Side-chain edits in an antibody Fv designed against a Tanacetum cinerariifolium protein

The target was the Ty3 transposon capsid-like protein domain-containing protein of Tanacetum cinerariifolium, possibly a single domain of it.

Target sequence: MKQLMTAEFCLVEEIQRMEYELCNLKVREYNIVAYTQRFNELALMCPRMVEPEKVKVDAYIQGLTENIKGEVNSSKPANLNEAMRMAHKLMEKKSQARD

Starting Fv, numbered sequentially along each chain: VH: QVQLQQWGAGLLKPSETLSLTCAVYGGSFEDDKWSWIRQPPGKGLEWIGEIEYDGSTNYNPSLKSRVTISVDTSKNQFSLKLSSVTAADTAVYYCARAEKEDRVYLMDNWGQGTLVTVSS VL: DVVMTQSPLSLPVTPGEPASISCRSSQSSVKFNWPNFIDWYLQKPGQSPQLLIYLISNRASGVPDRFSGSGSGTDFTLKISRVEAEDVGVYYCMQLWFGLYTFGQGTKVEIK

Structure prediction before any mutation:
Amino acid sequence: MKQLMTAEFCLVEEIQRMEYELCNLKVREYNIVAYTQRFNELALMCPRMVEPEKVKVDAYIQGLTENIKGEVNSSKPANLNEAMRMAHKLMEKKSQARD
Amino acid sequence: QVQLQQWGAGLLKPSETLSLTCAVYGGSFEDDKWSWIRQPPGKGLEWIGEIEYDGSTNYNPSLKSRVTISVDTSKNQFSLKLSSVTAADTAVYYCARAEKEDRVYLMDNWGQGTLVTVSS
Amino acid sequence: DVVMTQSPLSLPVTPGEPASISCRSSQSSVKFNWPNFIDWYLQKPGQSPQLLIYLISNRASGVPDRFSGSGSGTDFTLKISRVEAEDVGVYYCMQLWFGLYTFGQGTKVEIK
Repeated sequence: MKQLMTAEFCLVEEIQRMEYELCNLKVREYNIVAYTQRFNELALMCPRMVEPEKVKVDAYIQGLTENIKGEVNSSKPANLNEAMRMAHKLMEKKSQARD
Repeated sequence: QVQLQQWGAGLLKPSETLSLTCAVYGGSFEDDKWSWIRQPPGKGLEWIGEIEYDGSTNYNPSLKSRVTISVDTSKNQFSLKLSSVTAADTAVYYCARAEKEDRVYLMDNWGQGTLVTVSS
Repeated sequence: DVVMTQSPLSLPVTPGEPASISCRSSQSSVKFNWPNFIDWYLQKPGQSPQLLIYLISNRASGVPDRFSGSGSGTDFTLKISRVEAEDVGVYYCMQLWFGLYTFGQGTKVEIK
């Protein structure tokens, strides 16, 4: 049983490094796709940090760039999927506006 | 071993712009973060901000309106500008490298420090 | 804003005896119930700061094993099992939280 879950059988130091990474995860270079992917990976590995769903949503929003963070937060997304959809939509608009 | 050397004007008048440069020797540049930290005489450390190789910056909110950090990748240098200085900005200024080691950043290399005095 | 509070601010020590420095983070866990990660620095007289401990308890390269870090929640401790004369200087705790580095006010360790 325990050996079938080797990804969850991380060393204490590995867990701390993932927690540290999640605490400081931010969107870089307008790359919302990479951010969202890494957020979901870290949330899976660190479930206690993202319970309940409201905390997960708030944590996801916290790592967004300032130019969209306020709008996503003001939309009061009910779950992570809503937050992600809004964030990706707004980031696409901001990337196009830079052109 | 990475070595940081810093320079810039050490005496300023109020309202001038502080300008310091830090050169990086013997190190990889791409994954690390590069910080400025200051220490008023006899007081503690205050982080000013950081820059990454791609030019992304992150500043202490208390200083953000006056701070610009930039990088010149062709020279392996990064710089600090702090505008509209007052006597409260008198401090020793340090540059530092936060080396990325397995997803964690370690601020393990510091420059020698530069005393900047703002006259009254 | 995170505030890092160290105690004591001044710590006279006798060589060979243990020493302990406390650091408390004001980081509110009300919004996020997330761990705090504390690093420790030593600034010896006339020198730039040097990293001692990262991620609460990991010694940086070349740091003697008489230095140890511990703690959780908002309360953290640096211990020196047997103080040596070379350990004098100012010790700072530091926290990185959502991209903001915040230092404690420092603890001056000196030989009495």

All structures and binding effects here are model predictions and may differ from what experiments would show.

According to the model, VH K33D with VL N58Q likely enhanced binding. In CDR-H1, VH K33 had made no steady contact, whereas D33 formed a salt bridge with target R28, which also gained a hydrogen bond from VH Y105. VL residue 58 stayed peripheral, grazing target E13 as either amide. An acid facing arginine offered a plausible explanation, although neither edit was tested alone. This variant became the parent.

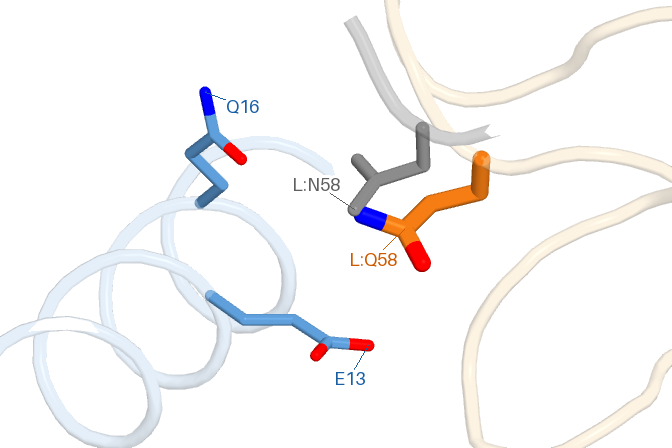
VL N58Q beside target E13 and Q16, with the old side chain in gray, the new one in orange and target residues in blue. Throughout, dashed lines are the polar contacts of just the one model drawn; some don't hold up in repeat predictions, and the text doesn't count them.

Following VH V104T and VL F37Y, the modelled complex was much less stable. VH V104 in CDR-H3 had packed against target R17 and Y20, and VL F37 in CDR-L1 against target Q16, E19 and Y20. The Fv shifted, with Y37 now meeting target N81, M84 and R85, and T104 just reaching R85. Adding hydroxyl groups to both nonpolar contacts may have disfavored the original site.

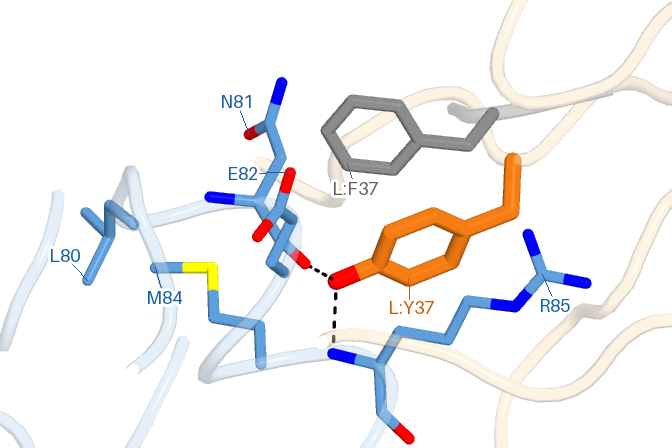
VL F37Y with target L80, N81, E82, M84 and R85, the parent laid onto the variant's pose.

Given VL F32W, the Fv was expected to bind far worse. This CDR-L1 phenylalanine had rested against target V55, D58 and A59, but with tryptophan the model could not place the Fv reliably. The larger indole may have fitted poorly against that helix.

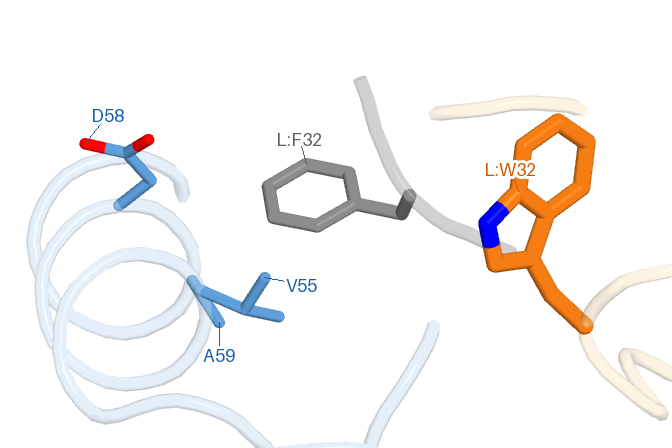
VL F32W with target V55, D58 and A59, the variant laid onto the parent's pose.

The VL L96A variant was predicted to engage the target less strongly than the parent. The CDR-L3 leucine had packed against target N24, while alanine only brushed N24 and Y20. VL F98 and G99 gained backbone hydrogen bonds, but VH Y105 lost its own to target Y20. The shorter side chain probably left this area underfilled.

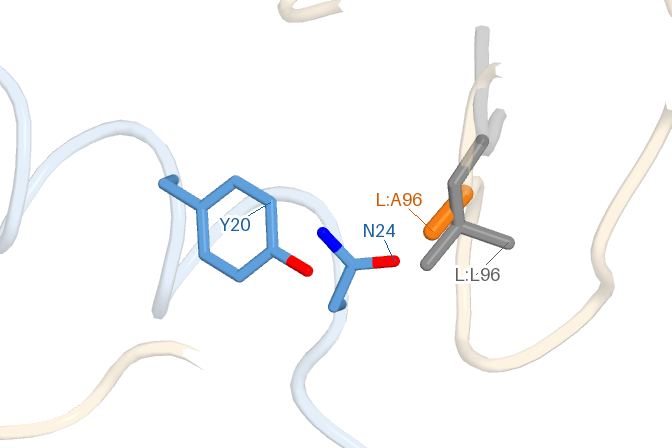
VL L96A beside target Y20 and N24.

The model indicated that VH D102H and V104R with VL Y54F and L55I likely diminished binding greatly. VH D102 had held target R17 through a salt bridge, packing and a backbone hydrogen bond, none of which histidine kept. VH R104 traded valine's packing for a backbone hydrogen bond to target Y20. VL I55 kept target Y20 but lost Q16, and framework VL F54 lost a marginal contact with R17. Removing an acid and adding a base near R17 probably contributed.

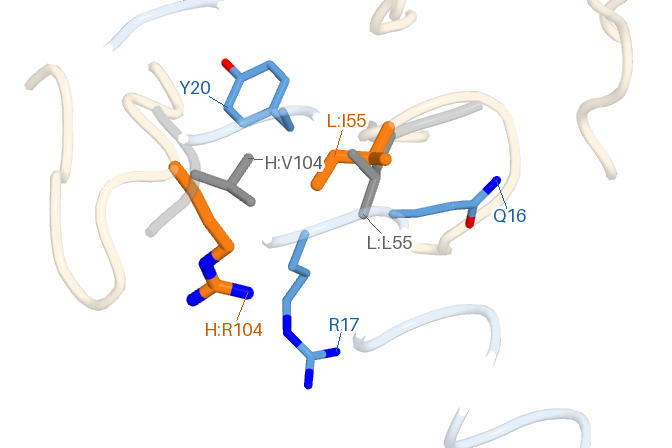
VL L55I and VH V104R with target Q16, R17 and Y20.

After VH E52Y and E101P with VL K31E and F98Y, the computed complex was less stable. In CDR-H2, VH E52 had formed salt bridges with target K26 and R28, whereas tyrosine merely packed on R28. VL K31 had lain against target D58, and glutamate, possibly repelled, only skimmed V55. VH P101 lost a faint contact with target R17, and VL Y98 still packed on target Q62. Poorer charge matching was a possible cause.

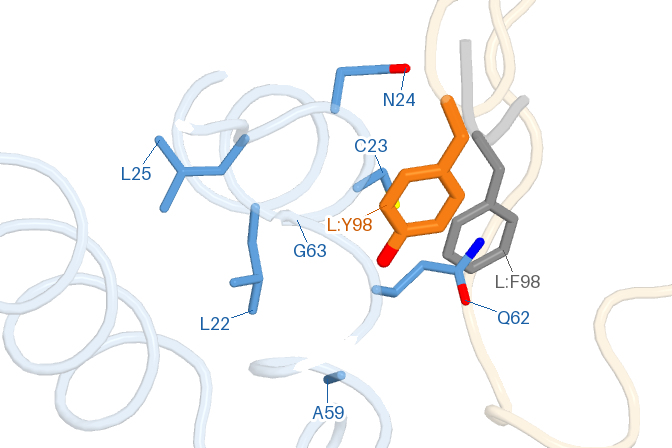
VL F98Y with target L22, C23, N24, L25, A59, Q62 and G63.

With VH D33S and D54K plus VL P35F and L96Y, the Fv was expected to bind much worse. In the parent, VH D33 had paired with target R28, VH D54 had contacted E29, VL P35 had packed on E19 and M49, and VL L96 on N24. No dependable binding geometry emerged, so the lost salt bridge and the added aromatic bulk remained only candidate explanations.

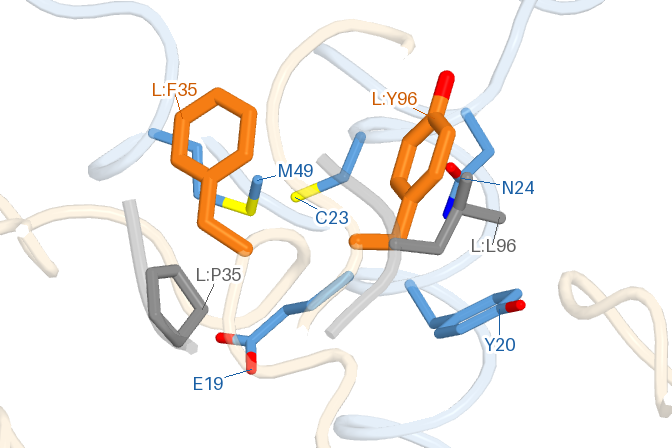
VL P35F and L96Y with target E19, Y20, C23, N24 and M49, the variant laid onto the parent's pose.

The variant carrying VH R103Y and VL F32H, P35G and I56E engaged the target less strongly in the model. The Fv moved on the target. VH Y103 packed on target R17 and Y20 but lacked arginine's salt bridge with E14, and VL H32 left the V55 patch for target R48. VL G35 lost proline's packing, and VL E56 lost a weak contact with target Q16. New VH contacts with target E66 and K69 apparently did not compensate.

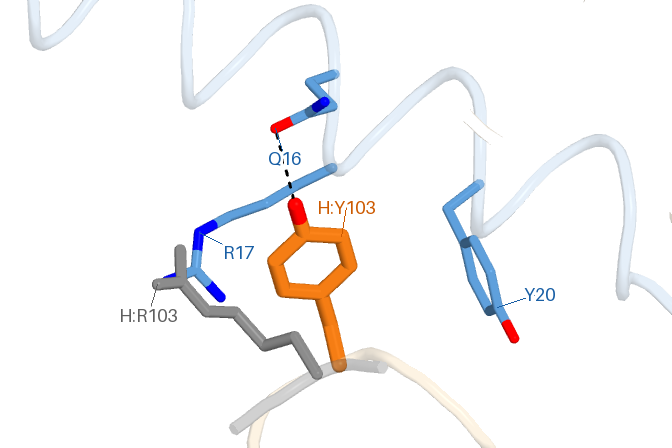
VH R103Y with target Q16, R17 and Y20, the parent laid onto the variant's pose.

By the model's account, VH D31R, D33W and D102Q with VL W34I likely weakened binding severely. VH D31 had made no steady contact, but VH D33 and D102 had paired with target R28 and R17. VL W34 had covered target L22, C23, M49 and A59 and hydrogen-bonded to the M49 backbone, a role the smaller isoleucine seemed ill suited to fill. The variant could not be positioned with confidence, leaving the individual effects unresolved.

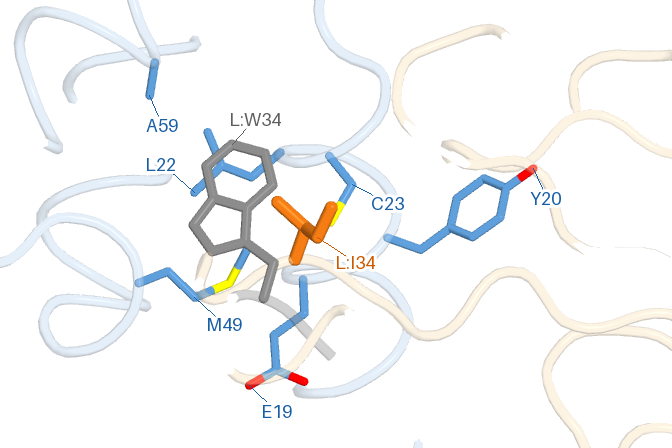
VL W34I with target E19, Y20, L22, C23, M49 and A59, the variant laid onto the parent's pose.

Following VL F37V, the predicted complex was more stable. Valine kept only the Y20 contact from phenylalanine's packing on target Q16, E19 and Y20. However, VL L96 now packed on Y20, VL W97 packed on target C23, and VL G99 made a backbone hydrogen bond to target N24. The smaller side chain may have let CDR-L3 settle closer. The edit was carried into the new parent.

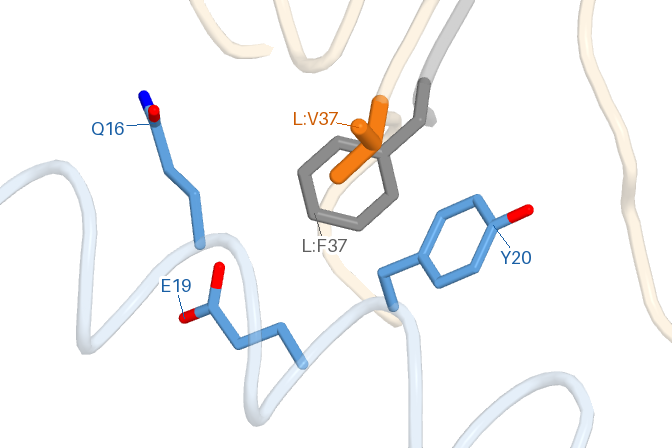
VL F37V beside target Q16, E19 and Y20.

Given VL F32L, the Fv was predicted to bind far worse. Leucine made no lasting contact where phenylalanine had covered target V55, D58 and A59. Together with the tryptophan result, this suggested a requirement for phenylalanine's particular shape beyond simple hydrophobicity.

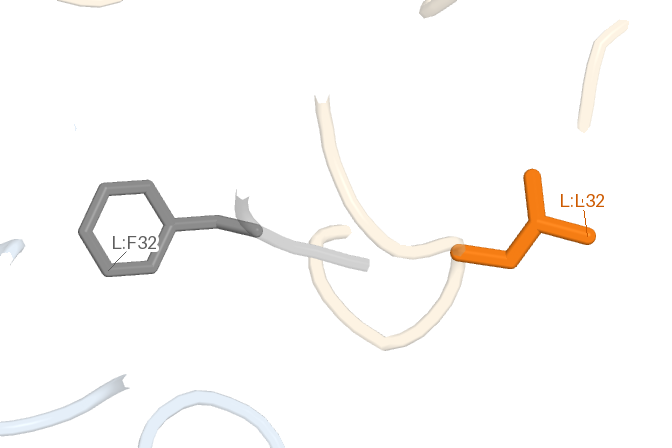
VL F32L, the parent laid onto the variant's pose, with no target residue close enough to be drawn.

The VH Y105H variant showed much weaker computed engagement than the parent. Histidine retained the backbone hydrogen bond to target Y20 but lost tyrosine's packing and hydrogen bond with target R28, while VH K100 came near that like-charged arginine. A short, polar ring may have suited this position poorly.

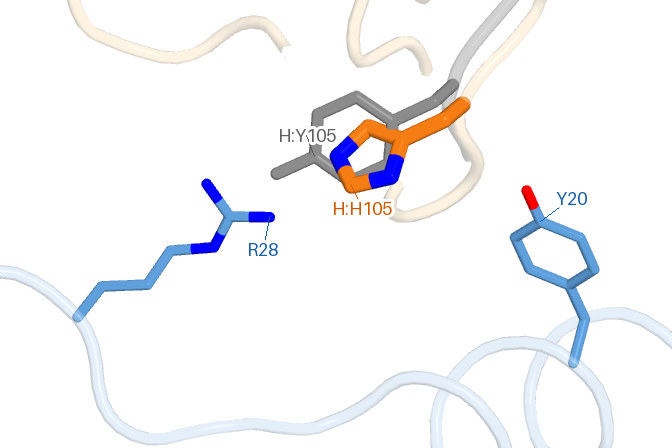
VH Y105H with target Y20 and R28.

From the model's prediction, VH V104L with VL G99H likely diminished binding. VH L104 reached target R17 in addition to Y20, and VL H99 added packing on target N24 and K26 to glycine's backbone hydrogen bond. Meanwhile, VH R103 stopped packing on R17, and VL L55 exchanged target Y20 for Q16. These mixed changes did not clearly explain the decline.

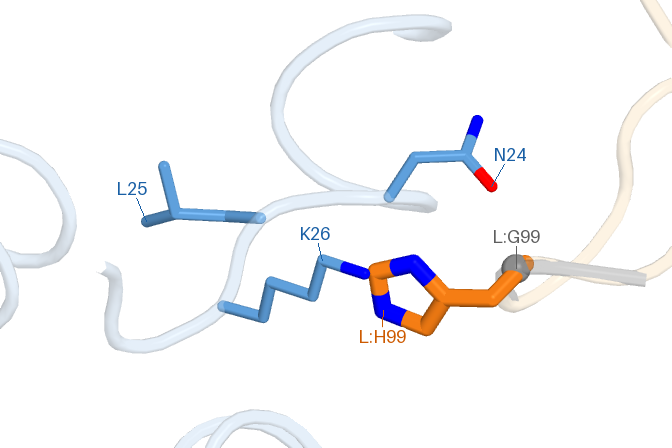
VL G99H with target N24, L25 and K26.

After VH R103Y and VL F32Y, the modelled complex was far less stable. VH Y103 still packed on target E21 but gave up the salt bridge with E14, even as it removed a positive charge near target R17 and R38. VL Y32 lost phenylalanine's hold on target V55, D58 and A59. Either loss could have been responsible, as neither edit was made alone.

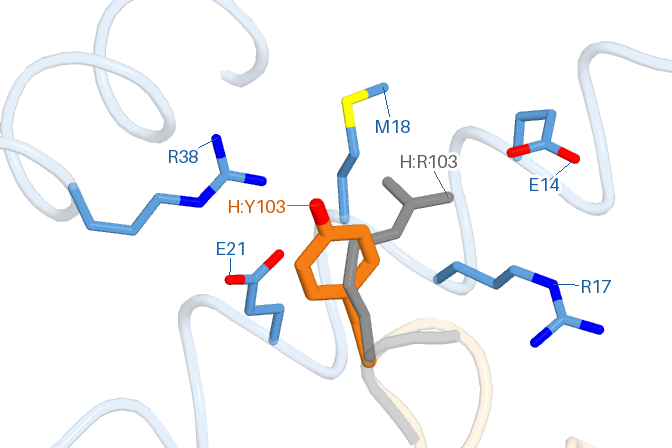
VH R103Y with target E14, R17, M18, E21 and R38.

With VH D54R, V104L and Y105M plus VL G99H, the Fv was expected to bind better. VH D54 had lain against the like-charged target E29, whereas arginine formed a salt bridge with it and also packed on Y30. VH L104 again reached target R17 and Y20. VL H99 now hydrogen-bonded to the backbones of target N24, L25 and Q62, and framework VH K64 paired with target E66. VH M105 kept the backbone bond to Y20 but lost R28, so tyrosine's contact there was dispensable in this setting, as were the salt bridges of VH E52. Since V104L and G99H had fared worse as a pair, the gain appeared to depend on D54R, Y105M or both. This variant became the parent.

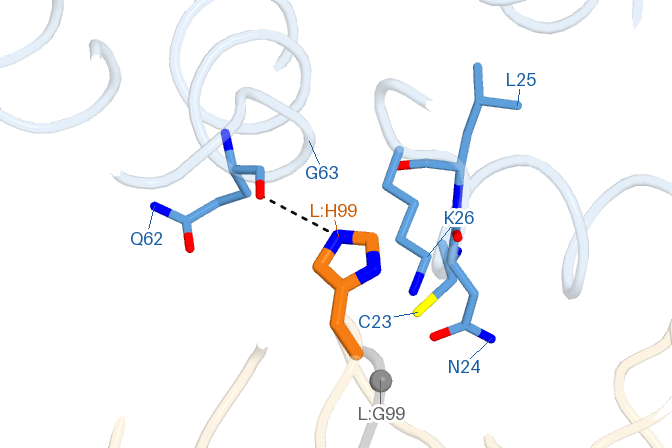
VL G99H with target C23, N24, L25, K26, Q62 and G63.

The VH S56A variant was predicted to engage the target about as strongly as the parent. Both serine and alanine at this CDR-H2 position only grazed target Y30 and T65, suggesting that the hydroxyl contributed little. The edit was not retained.

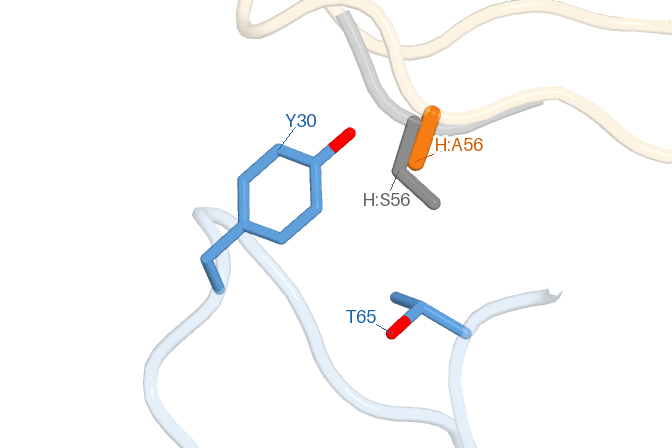
VH S56A beside target Y30 and T65.

The best design overall carried VH K33D, D54R, V104L and Y105M with VL F37V, N58Q and G99H. It had a confidently modelled interface and was predicted to bind far better than the starting Fv.

Final sequence: VH: QVQLQQWGAGLLKPSETLSLTCAVYGGSFEDDDWSWIRQPPGKGLEWIGEIEYRGSTNYNPSLKSRVTISVDTSKNQFSLKLSSVTAADTAVYYCARAEKEDRLMLMDNWGQGTLVTVSS VL: DVVMTQSPLSLPVTPGEPASISCRSSQSSVKFNWPNVIDWYLQKPGQSPQLLIYLISQRASGVPDRFSGSGSGTDFTLKISRVEAEDVGVYYCMQLWFHLYTFGQGTKVEIK

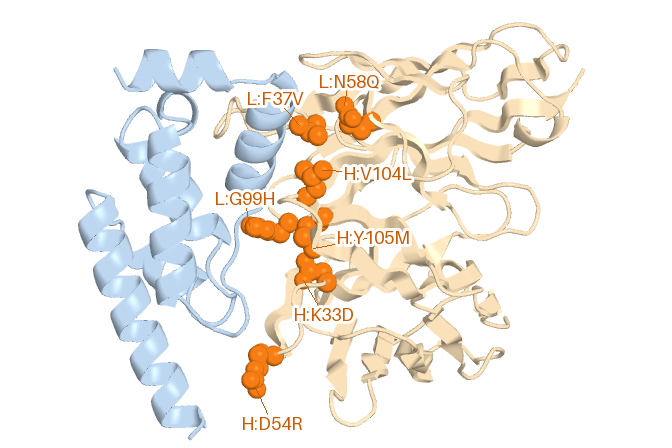
The whole final complex, with the target in pale blue, the Fv in pale orange and side chains differing from the start as orange spheres.

Overall, the predictions favored nonpolar packing on the target's helices, flanked by matched charges. The clearest preferences were phenylalanine at VL 32 against target V55, D58 and A59, a compact valine at VL 37 against Y20, and leucine over alanine at VL 96 beside N24. The best design also kept the broad indole of VL W34 and the neighboring P35 over target M49. Its charge pairs joined VH D33 to target K26 and R28, VH D102 to R17, VH R103 to E14, VH R54 to E29 and VL K31 to D58, although edits at these positions were only tested in combination. VH L104 near target R17 and Y20 and VL H99 on the N24 to K26 segment were favored only alongside VH R54 and M105. The predictions argued against replacing VL F32, placing histidine at VH 105 and, less directly, introducing polar side chains at VH 104 or removing the acids that faced target R17 and R28.